Mutation trials on an antibody Fv against B9LUV3

The target was the protein with UniProt accession B9LUV3: MVSLGLVVARFNDSVTEPMAEAAREAATDRDAVIVDEVSVPGAYDSPLAADRLARRDDVDAVAVVGAIVTGDTDHDHVIASATADKLTQVSLDRDTPVTFGVSGPGMSGAEARERIDKGADAAEAAIDLADELD

The starting Fv, numbered sequentially along each chain: VH: QVQLVQSGAEVKKPGASVKVSCKGSGYTFTKYWMHWVRQAPGQRLEWIGEIYPGDSNTYYNQKFKGRVTLTVDISASTAYMELSSLRSEDTAVYYCARGYSTSKTGSYMDVWGQGTLVTVSS VL: DVVMTQSPLSLPVTPGEPASISCRSSQSLLWSSGKTYLSWYLQKPGQSPQLLIYGISNTFSGVPDRFSGSGSGTDFTLKISRVEAEDVGVYYCMQSTHYPYTFGQGTKVEIK

Computed backbone of the complex, before any changes:
């Protein structure tokens, strides 16, 4: 049974809260347990929370859920790239899978719901990596 | 009991604006989308847009872009729809509706307000 | 915009008999994720719309089991296995796969 840490960014919670719910459902469906959940203001704040969770002996993997606000700005790409880079570093430093479910802007009802599914994908990937790398 | 209670009927002249209120009760106002839908006499339902009170994220039907503004007052658990530059064809009953959405079933409107008749006449 | 077309537009029924309403979309409602978002509403005379079916085939809480939904792609159906007098009103399908969300024209069900 995989024990997960979950980090949820609050910024744009119309997206991130449903993503977190999808992540929790995915963990339950895989017989994994979320042992702790940390809420942070935005995706850029997630590496510290992920590091704290990944240090715990009772955490096998960490899933991070966040949304990047709007479109096609250089600022949004910088935030996403910097966050992903630091989360990868946490994963390597702690020898612990850390996955990042991030959504871009939705332009249709189905695209908005696809962004929600990325929360489930992050949890499933974390579980898969924990199982594969034992 | 979940309820949506709307403001009363309005009569407006062409070119004016109208602001319809929708007060939610019996649920956590900030955790559900609020939709706005209208129905002109004898016509089909027409989706205007949606707002998420928790973060004010909004999507509009492009048909109304530039004329409609959706807002919320979280402390009053109240959503507002303002429609400007009114025309006679804007005469309709305007509904607010609470949205429920999942990735499996999509978005749907499970609780509706009683409707607000807006009449635009010269 | 996705155009939703209902058939028939008027449906006189005899109580106790089945009824069937068709809803067709101008483009597929099947999203790349494999999911389709269609719901059905009833507007009884003088009332606000009320939800009947969501996600094609899920019956909303409190809706009698004589109502059922089915379909895929562009073709969807609402069935009433045995129409009752309180079922009169206008039935609307709505798609929420694509913005803007769009409704069908409505099907008026009335007792003949």
């Amino acid at each position: 049974m995989v024990s997960l840490g979950l980090v949820v960014a609050r910024f744009n919670d119309s997206v991130t809260e449903p993503m977190a719910e999808a992540a929790r459902e995915a963990a339950t469906d895989r017989d994994a347990v979320i042992v702790d959940e940390v809420s942070v203001p935005g995706a850029y704040d997630s590496p510290l929370a992920a590091d704290r969770l990944a240090r715990r002996d009772d955490v096998d993997a960490v899933a991070v859920v966040g949304a990047i606000v709007t479109g096609d700005t250089d600022h949004d790409h910088v935030i996403a790239s910097a966050t992903a880079d630091k989360l990868t570093q946490v994963s390597l430093d702690r020898d612990t899978p850390v996955t990042f479910g991030v959504s871009g802007p939705g332009m249709s009802g189905a695209e908005a719901r696809e962004r929600i599914d990325k929360g489930a994908d992050a949890a499933e990937a974390a579980i898969d990596l924990a199982d594969e790398l034992d | 009991q979940v309820q949506l209670v709307q403001s009363g009927a309005e009569v407006k002249k062409p070119g004016a604006s109208v602001k319809v209120s929708c007060k939610g009760s019996g649920y956590t106002f900030t955790k559900y989308w609020m939709h706005w839908v209208r129905q002109a006499p004898g016509q089909r339902l027409e989706w205007i847009g949606e707002i998420y009170p928790g973060d004010s994220n909004t999507y509009y039907n492009q048909k109304f872009k530039g004329r409609v503004t959706l807002t919320v007052d979280i402390s009053a658990s109240t959503a507002y729809m303002e429609l400007s530059s009114l025309r006679s064809e804007d005469t309709a009953v305007y509904y607010c509706a609470r949205g429920y959405s999942t990735s499996k079933t999509g978005s749907y409107m499970d609780v509706w307000g009683q409707g607000t008749l807006v009449t635009v006449s010269s | 915009d996705v155009v939703m077309t209902q058939s028939p537009l008027s449906l006189p029924v005899t109580p106790g008999e089945p009824a069937s309403i068709s809803c067709r979309s101008s483009q597929s409602l099947l999203w790349s994720s494999g999911k389709t978002y269609l719901s059905w509403y009833l507007q009884k005379p003088g009332q606000s719309p009320q939800l009947l079916i969501y996600g094609i085939s899920n019956t909303f809480s409190g809706v009698p089991d004589r109502f059922s939904g089915s379909g895929s792609g562009t073709d969807f159906t609402l069935k009433i296995s045995r129409v009752e007098a309180e079922d009169v009103g206008v039935y609307y399908c709505m798609q929420s796969t694509h913005y803007p969300y769009t409704f069908g024209q409505g099907t008026k069900v009335e007792i003949k």

All structures and binding outcomes here came from prediction, and none was measured.

Trial 1. The starting Fv served as the first parent and received glutamine in place of heavy-chain Thr102, proline in place of heavy-chain Gly106, aspartate in place of heavy-chain Ser107 and leucine in place of light-chain Trp31. The parent had no reliable pose, so the old residues had no assignable contacts. Predicted binding with these mutations stayed equally poor. The variant could not be placed with confidence either, and was dropped.

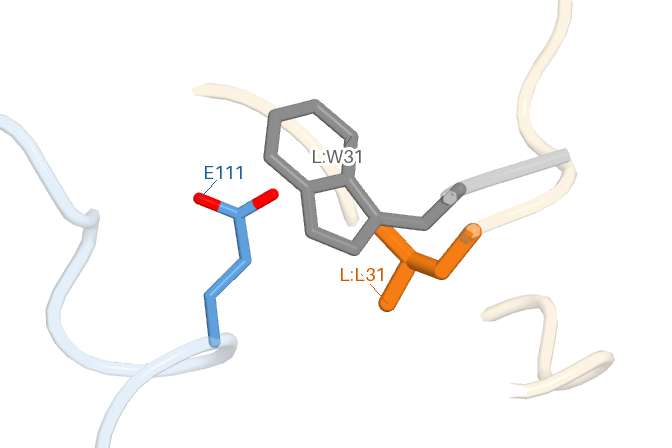
Leucine in place of light-chain Trp31, shown with target Glu111, with the old side chain gray, the new one orange and the target blue. In every panel, a dashed line is a polar contact in that particular model; some don't hold up in repeat predictions, and the text doesn't count them.

Trial 2. Serine went in place of heavy-chain Tyr52, and tyrosine in place of heavy-chain Asp55, light-chain Trp31 and light-chain His98, none of which had defined contacts. The mutations left the modelled hold on the target as weak as the parent's. No dependable pose emerged, and the starting Fv remained the parent.

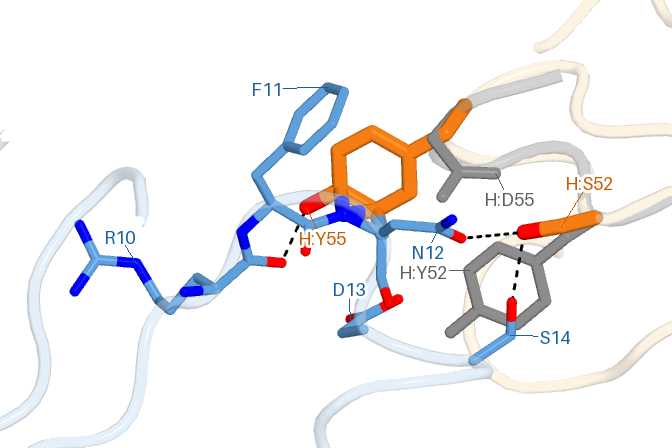
Tyrosine in place of heavy-chain Asp55 and serine in place of heavy-chain Tyr52, with target residues Arg10 through Ser14.

Trial 3. Tryptophan went in place of heavy-chain Tyr59 and Ser101, tyrosine in place of heavy-chain Ser103, and arginine in place of light-chain Ser33. The old residues again had no known partners. The result was a large improvement in predicted binding, and this variant became the parent. Heavy-chain Trp101 lay against target Pro18, Arg113 and Ile116. Heavy-chain Tyr103 covered target Glu21, Ala22, Glu25 and Ile116, with a backbone hydrogen bond to Glu21 and a further hydrogen bond to Asp117. Light-chain Arg33 rested on target Ala120 and formed salt bridges with Asp121 and Glu124, while heavy-chain Trp59 only grazed the target. Aromatic rings across the helices and a positive charge beside their acids probably anchored the pose, though no mutation was tested alone.

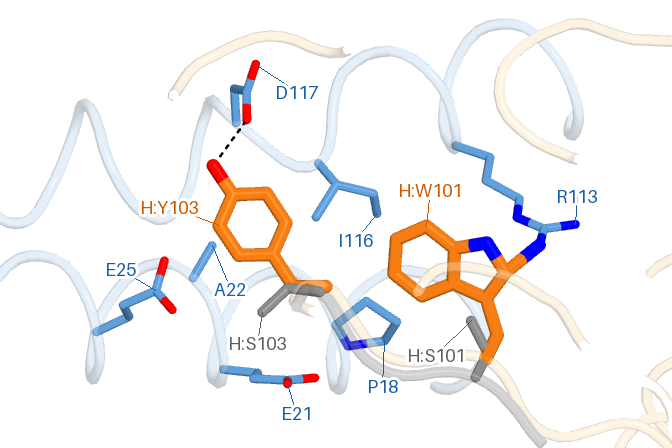
Tyrosine in place of heavy-chain Ser103 and tryptophan in place of heavy-chain Ser101, with target Pro18, Glu21, Arg113, Ile116 and Asp117.

Trial 4. Threonine went in place of heavy-chain Trp33, which had rested on target Ser14, and lysine in place of heavy-chain Tyr103, which had spanned the helices carrying target Glu21 and Ile116. The pair was expected to lower affinity sharply and was not kept. The variant had no trustworthy pose. Lysine might seem suited to this acidic surface, but its charge apparently could not make up for losing two aromatic rings.

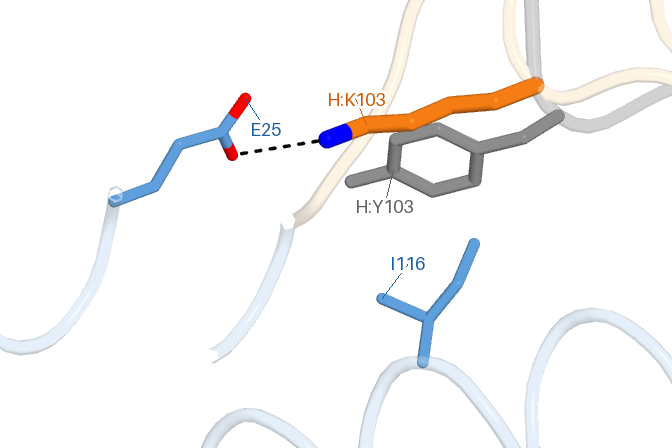
Lysine in place of heavy-chain Tyr103, with target Glu25 and Ile116.

Trial 5. Glutamate went in place of heavy-chain Trp101, which had contacted target Pro18, Arg113 and Ile116, and tyrosine in place of heavy-chain Ser107, which had no lasting contact. Once both were introduced, the computed interaction persisted about unaltered, and the parent stayed. Heavy-chain Glu101 only brushed target Ser14 and Pro18, but heavy-chain Tyr107 leaned on target Arg113. New hydrogen bonds joined heavy-chain Thr102 to target Glu21 and light-chain Trp31 to target Asp117. These gains may have offset the lost packing.

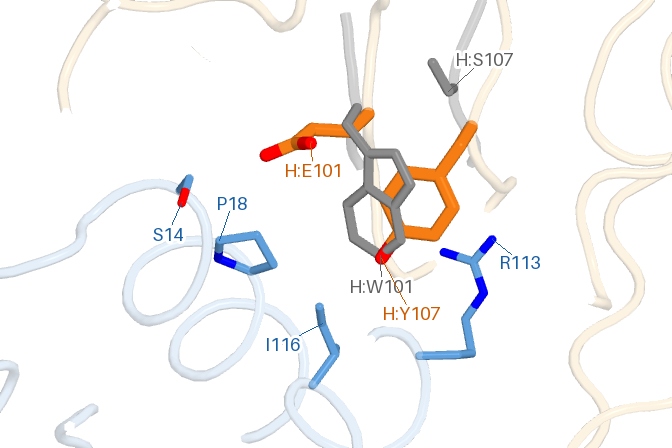
Glutamate in place of heavy-chain Trp101 and tyrosine in place of heavy-chain Ser107, with target Ser14, Pro18, Arg113 and Ile116.

Trial 6. The heavy chain received tyrosine in place of Trp59, lysine in place of Thr102 and aspartate in place of Ser107. The tryptophan had grazed target Ser14 and Gly109, the threonine had grazed target Glu21, and the serine had no stable partner. Predicted binding with these mutations improved, and all three were carried forward. Heavy-chain Lys102 formed a salt bridge with target Glu21, and heavy-chain Tyr52 gained a hydrogen bond to target Asp13. The restored tyrosine lightly touched target Met107 and Ala112, while the aspartate made no lasting contact. The added polar bonds may have helped, but the mutations' shares could not be separated.

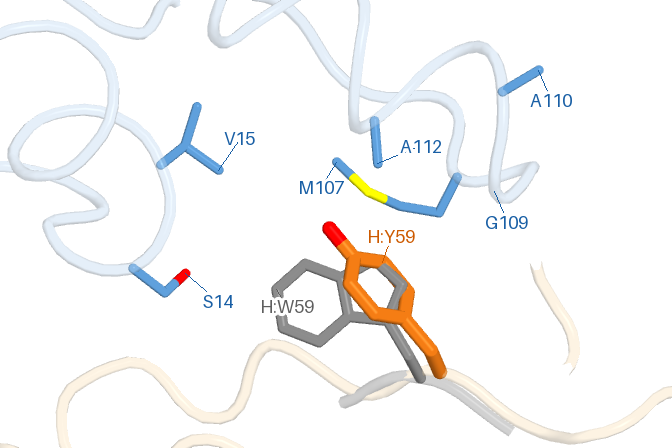
Tyrosine in place of heavy-chain Trp59, with target Ser14, Met107, Gly109 and Ala112.

Trial 7. Asparagine went in place of heavy-chain Lys31 and light-chain Thr97, and glutamine in place of heavy-chain Tyr52 and Tyr103. The lysine and the first tyrosine had bonded to target Asp13, the second tyrosine had bridged the helices, and the threonine had brushed target Arg113. The mutations left the predicted hold far looser than the parent's and were discarded. The Fv adopted a different pose, with the glutamines at target Asp93, Asp60, Asp95 and Thr96, and light-chain Asn97 at target Arg55 and Asp57. Removing several anchors at once probably cost it the original site.

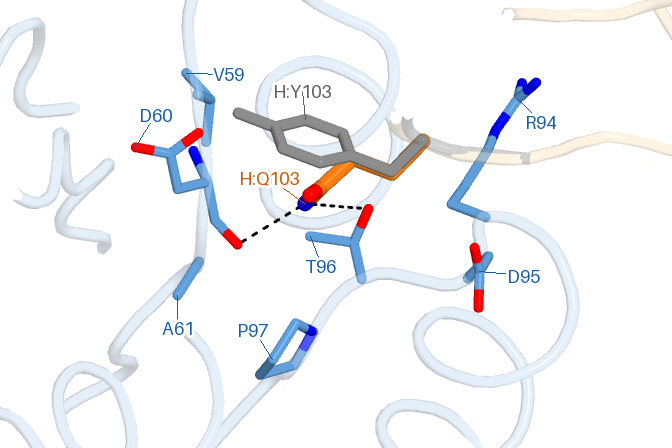
Glutamine in place of heavy-chain Tyr103, with target Asp60, Asp95 and Thr96.

Trial 8. Arginine went in place of heavy-chain Tyr100, threonine in place of heavy-chain Lys102 and asparagine in place of light-chain Ser32. The tyrosine had no consistent contact, the lysine had paired with target Glu21, and the serine had hydrogen-bonded to target Asp117. What came out was no real shift in predicted binding, so the parent stood. The asparagine kept the serine's bond, the arginine found no partner, and the lysine's salt bridge disappeared. A new hydrogen bond from light-chain Trp31 to target Asp117 may have compensated.

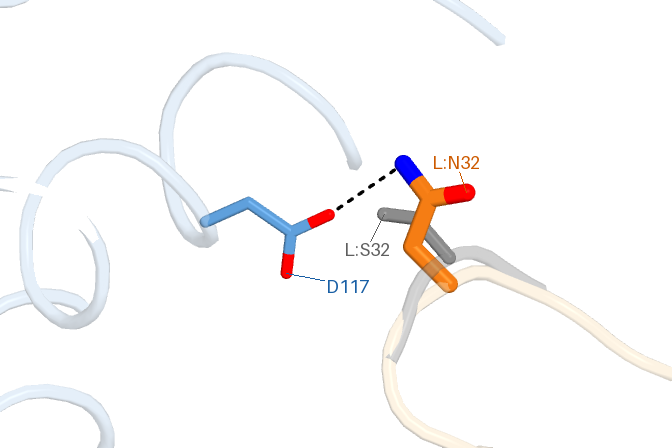
Asparagine in place of light-chain Ser32, with target Asp117.

Trial 9. Histidine went in place of light-chain Ser32, a hydrogen-bond partner of target Asp117, again with arginine in place of heavy-chain Tyr100 and threonine in place of heavy-chain Lys102. The set was expected to leave affinity essentially intact and was not adopted. The histidine lay against target Asp117 without the hydrogen bond, and heavy-chain Lys31 gained a salt bridge to target Glu17. Light-chain position 32 thus seemed tolerant of different polar side chains.

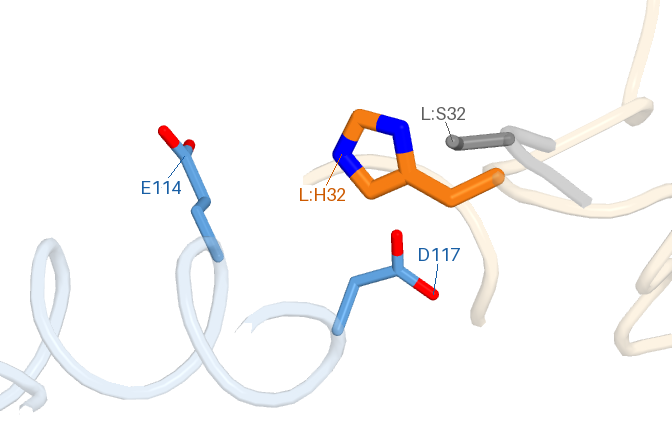
Histidine in place of light-chain Ser32, with target Glu114 and Asp117.

Trial 10. The heavy chain received serine in place of Gly54, arginine in place of Tyr100 and threonine in place of Lys102. Only the lysine had held a steady contact, with target Glu21. With these introduced, the modelled interaction remained much the same, and the parent was retained. Heavy-chain Ser54 gained a hydrogen bond to target Asp13 as heavy-chain Tyr52 lost its own, plausibly an even trade. Three level results without the lysine suggested that its salt bridge was dispensable.

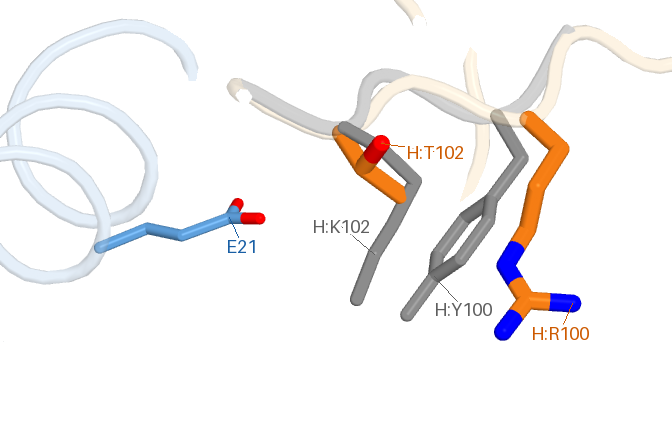
Threonine in place of heavy-chain Lys102 and arginine in place of heavy-chain Tyr100, with target Glu21.

Trial 11. The light chain received aspartate in place of Trp31, lysine in place of Arg33, glutamate in place of Lys35 and tryptophan in place of Tyr37. In that order, the old residues had covered target Arg113 and Glu114, paired with target Asp121 and Glu124, paired with target Glu25, and skimmed target Arg113. Predicted binding with these mutations worsened greatly, and they were dropped. No reliable pose remained. Two new carboxylates facing an acidic surface, together with lost aromatic packing, were the likely cause.

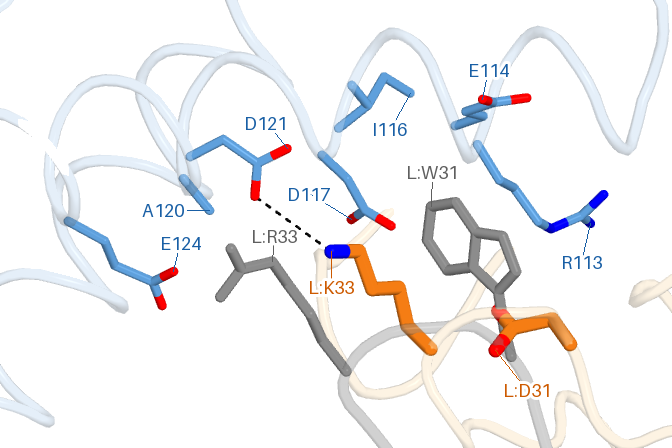
Lysine in place of light-chain Arg33 and aspartate in place of light-chain Trp31, with target Arg113, Glu114, Asp121 and Glu124.

Trial 12. The heavy chain received lysine in place of Tyr100, threonine in place of Lys102 and arginine in place of Lys104. The light chain received asparagine in place of Ser39 and histidine in place of Ser96. Heavy-chain Lys102 had paired with target Glu21, heavy-chain Lys104 had just reached target Glu21 and Glu25, and light-chain Ser96 had brushed target Arg113. The mutations left the predicted hold tighter, and this variant became the parent. Heavy-chain Arg104 formed a salt bridge with target Glu25, light-chain His96 made a backbone hydrogen bond to target Arg113, and light-chain Trp31 bonded to target Asp117. Heavy-chain position 100 and light-chain position 39 had no stable contacts before or after. Arginine's reach and broad charged group may have helped, though its effect was not isolated.

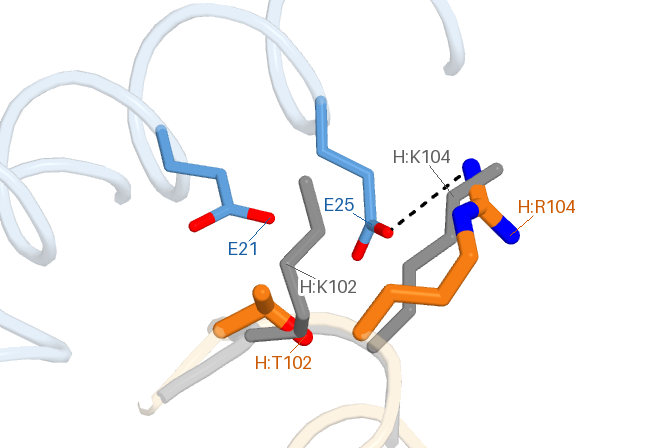
Arginine in place of heavy-chain Lys104 and threonine in place of heavy-chain Lys102, with target Glu21 and Glu25.

Trial 13. Serine went in place of both heavy-chain Asp55 and Tyr103. The aspartate had lain against target Asn12 and hydrogen-bonded to the loop at Asp13 and Ser14, despite the like charge nearby. The tyrosine had covered target Glu21, Ala22, Glu25 and Ile116 and bonded to Asp117. Introducing the serines gave a steep decline in predicted binding, and the parent stayed. Heavy-chain Ser55 scarcely reached the loop. Heavy-chain Ser103 still met target Glu21 and Ala22 but lost Ile116 and Asp117, and the salt bridge of heavy-chain Arg104 vanished. The serines were probably too short, though either could have accounted for most of the loss.

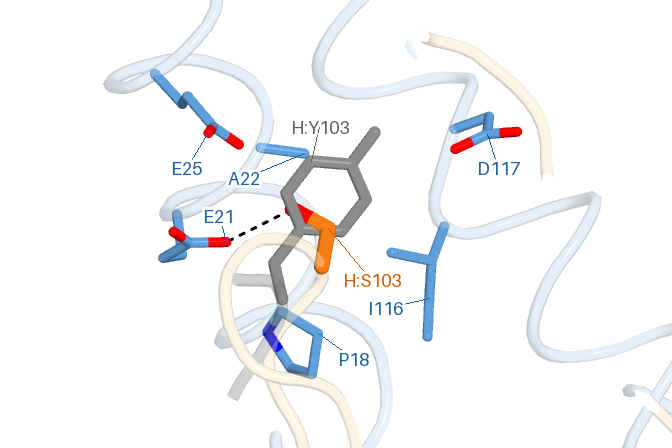
Serine in place of heavy-chain Tyr103, with target Glu21, Ala22, Glu25, Ile116 and Asp117.

Trial 14. Asparagine went in place of light-chain Trp31, which had lain over target Arg113 and Glu114 and hydrogen-bonded to Asp117. This mutation was expected to lower affinity and was not kept. The asparagine only grazed target Asp117, light-chain Ser32 lost its bond to that residue, and heavy-chain Arg104 lost its salt bridge. A new salt bridge from heavy-chain Glu50 to target Arg113 did not make up the difference. The indole probably supplied both packing surface and a hydrogen-bond donor while steadying its neighbors.

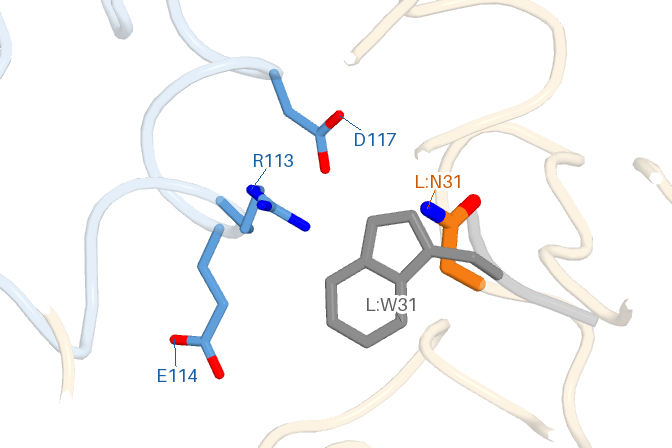
Asparagine in place of light-chain Trp31, with target Arg113, Glu114 and Asp117.

The best design came from trial 12, with a confidently modelled interface and far better predicted binding than the start: VH: QVQLVQSGAEVKKPGASVKVSCKGSGYTFTKYWMHWVRQAPGQRLEWIGEIYPGDSNTYYNQKFKGRVTLTVDISASTAYMELSSLRSEDTAVYYCARGKWTYRTGDYMDVWGQGTLVTVSS VL: DVVMTQSPLSLPVTPGEPASISCRSSQSLLWSRGKTYLNWYLQKPGQSPQLLIYGISNTFSGVPDRFSGSGSGTDFTLKISRVEAEDVGVYYCMQHTHYPYTFGQGTKVEIK

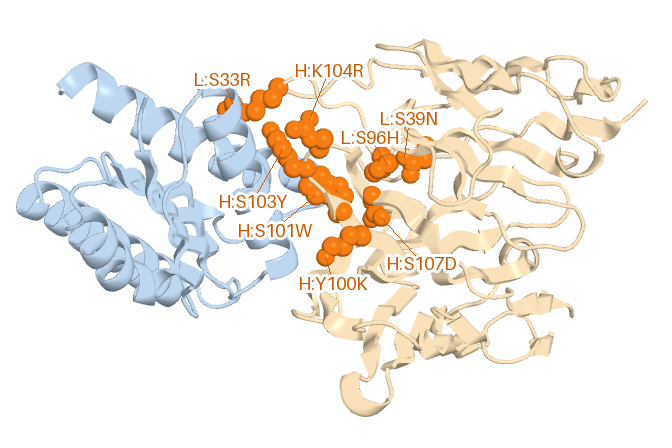
The final complex, with the target pale blue, the binder pale orange and side chains that differ from the start as orange spheres.

The predictions favored aromatic rings across the target's helices, bordered by positive charges. Heavy-chain Tyr103 and light-chain Trp31 each combined packing with a hydrogen bond to target Asp117. Heavy-chain Trp101 covered target Pro18, Arg113 and Ile116, but was replaceable when tyrosine occupied heavy-chain position 107. Long basic side chains suited the acidic edge, with light-chain Arg33 at target Asp121 and Glu124, and light-chain Lys35 and heavy-chain Arg104 at target Glu25. Heavy-chain Lys31, Trp33, Tyr52, Asp55 and Asn57 held the target loop from Asn12 to Ser14 through charge, packing and hydrogen bonds.

The predictions disfavored a small polar residue at light-chain position 31, the only change tested alone. They also went against every combination that removed heavy-chain Tyr103, and against the one that put acids into the light-chain loop facing the target's own.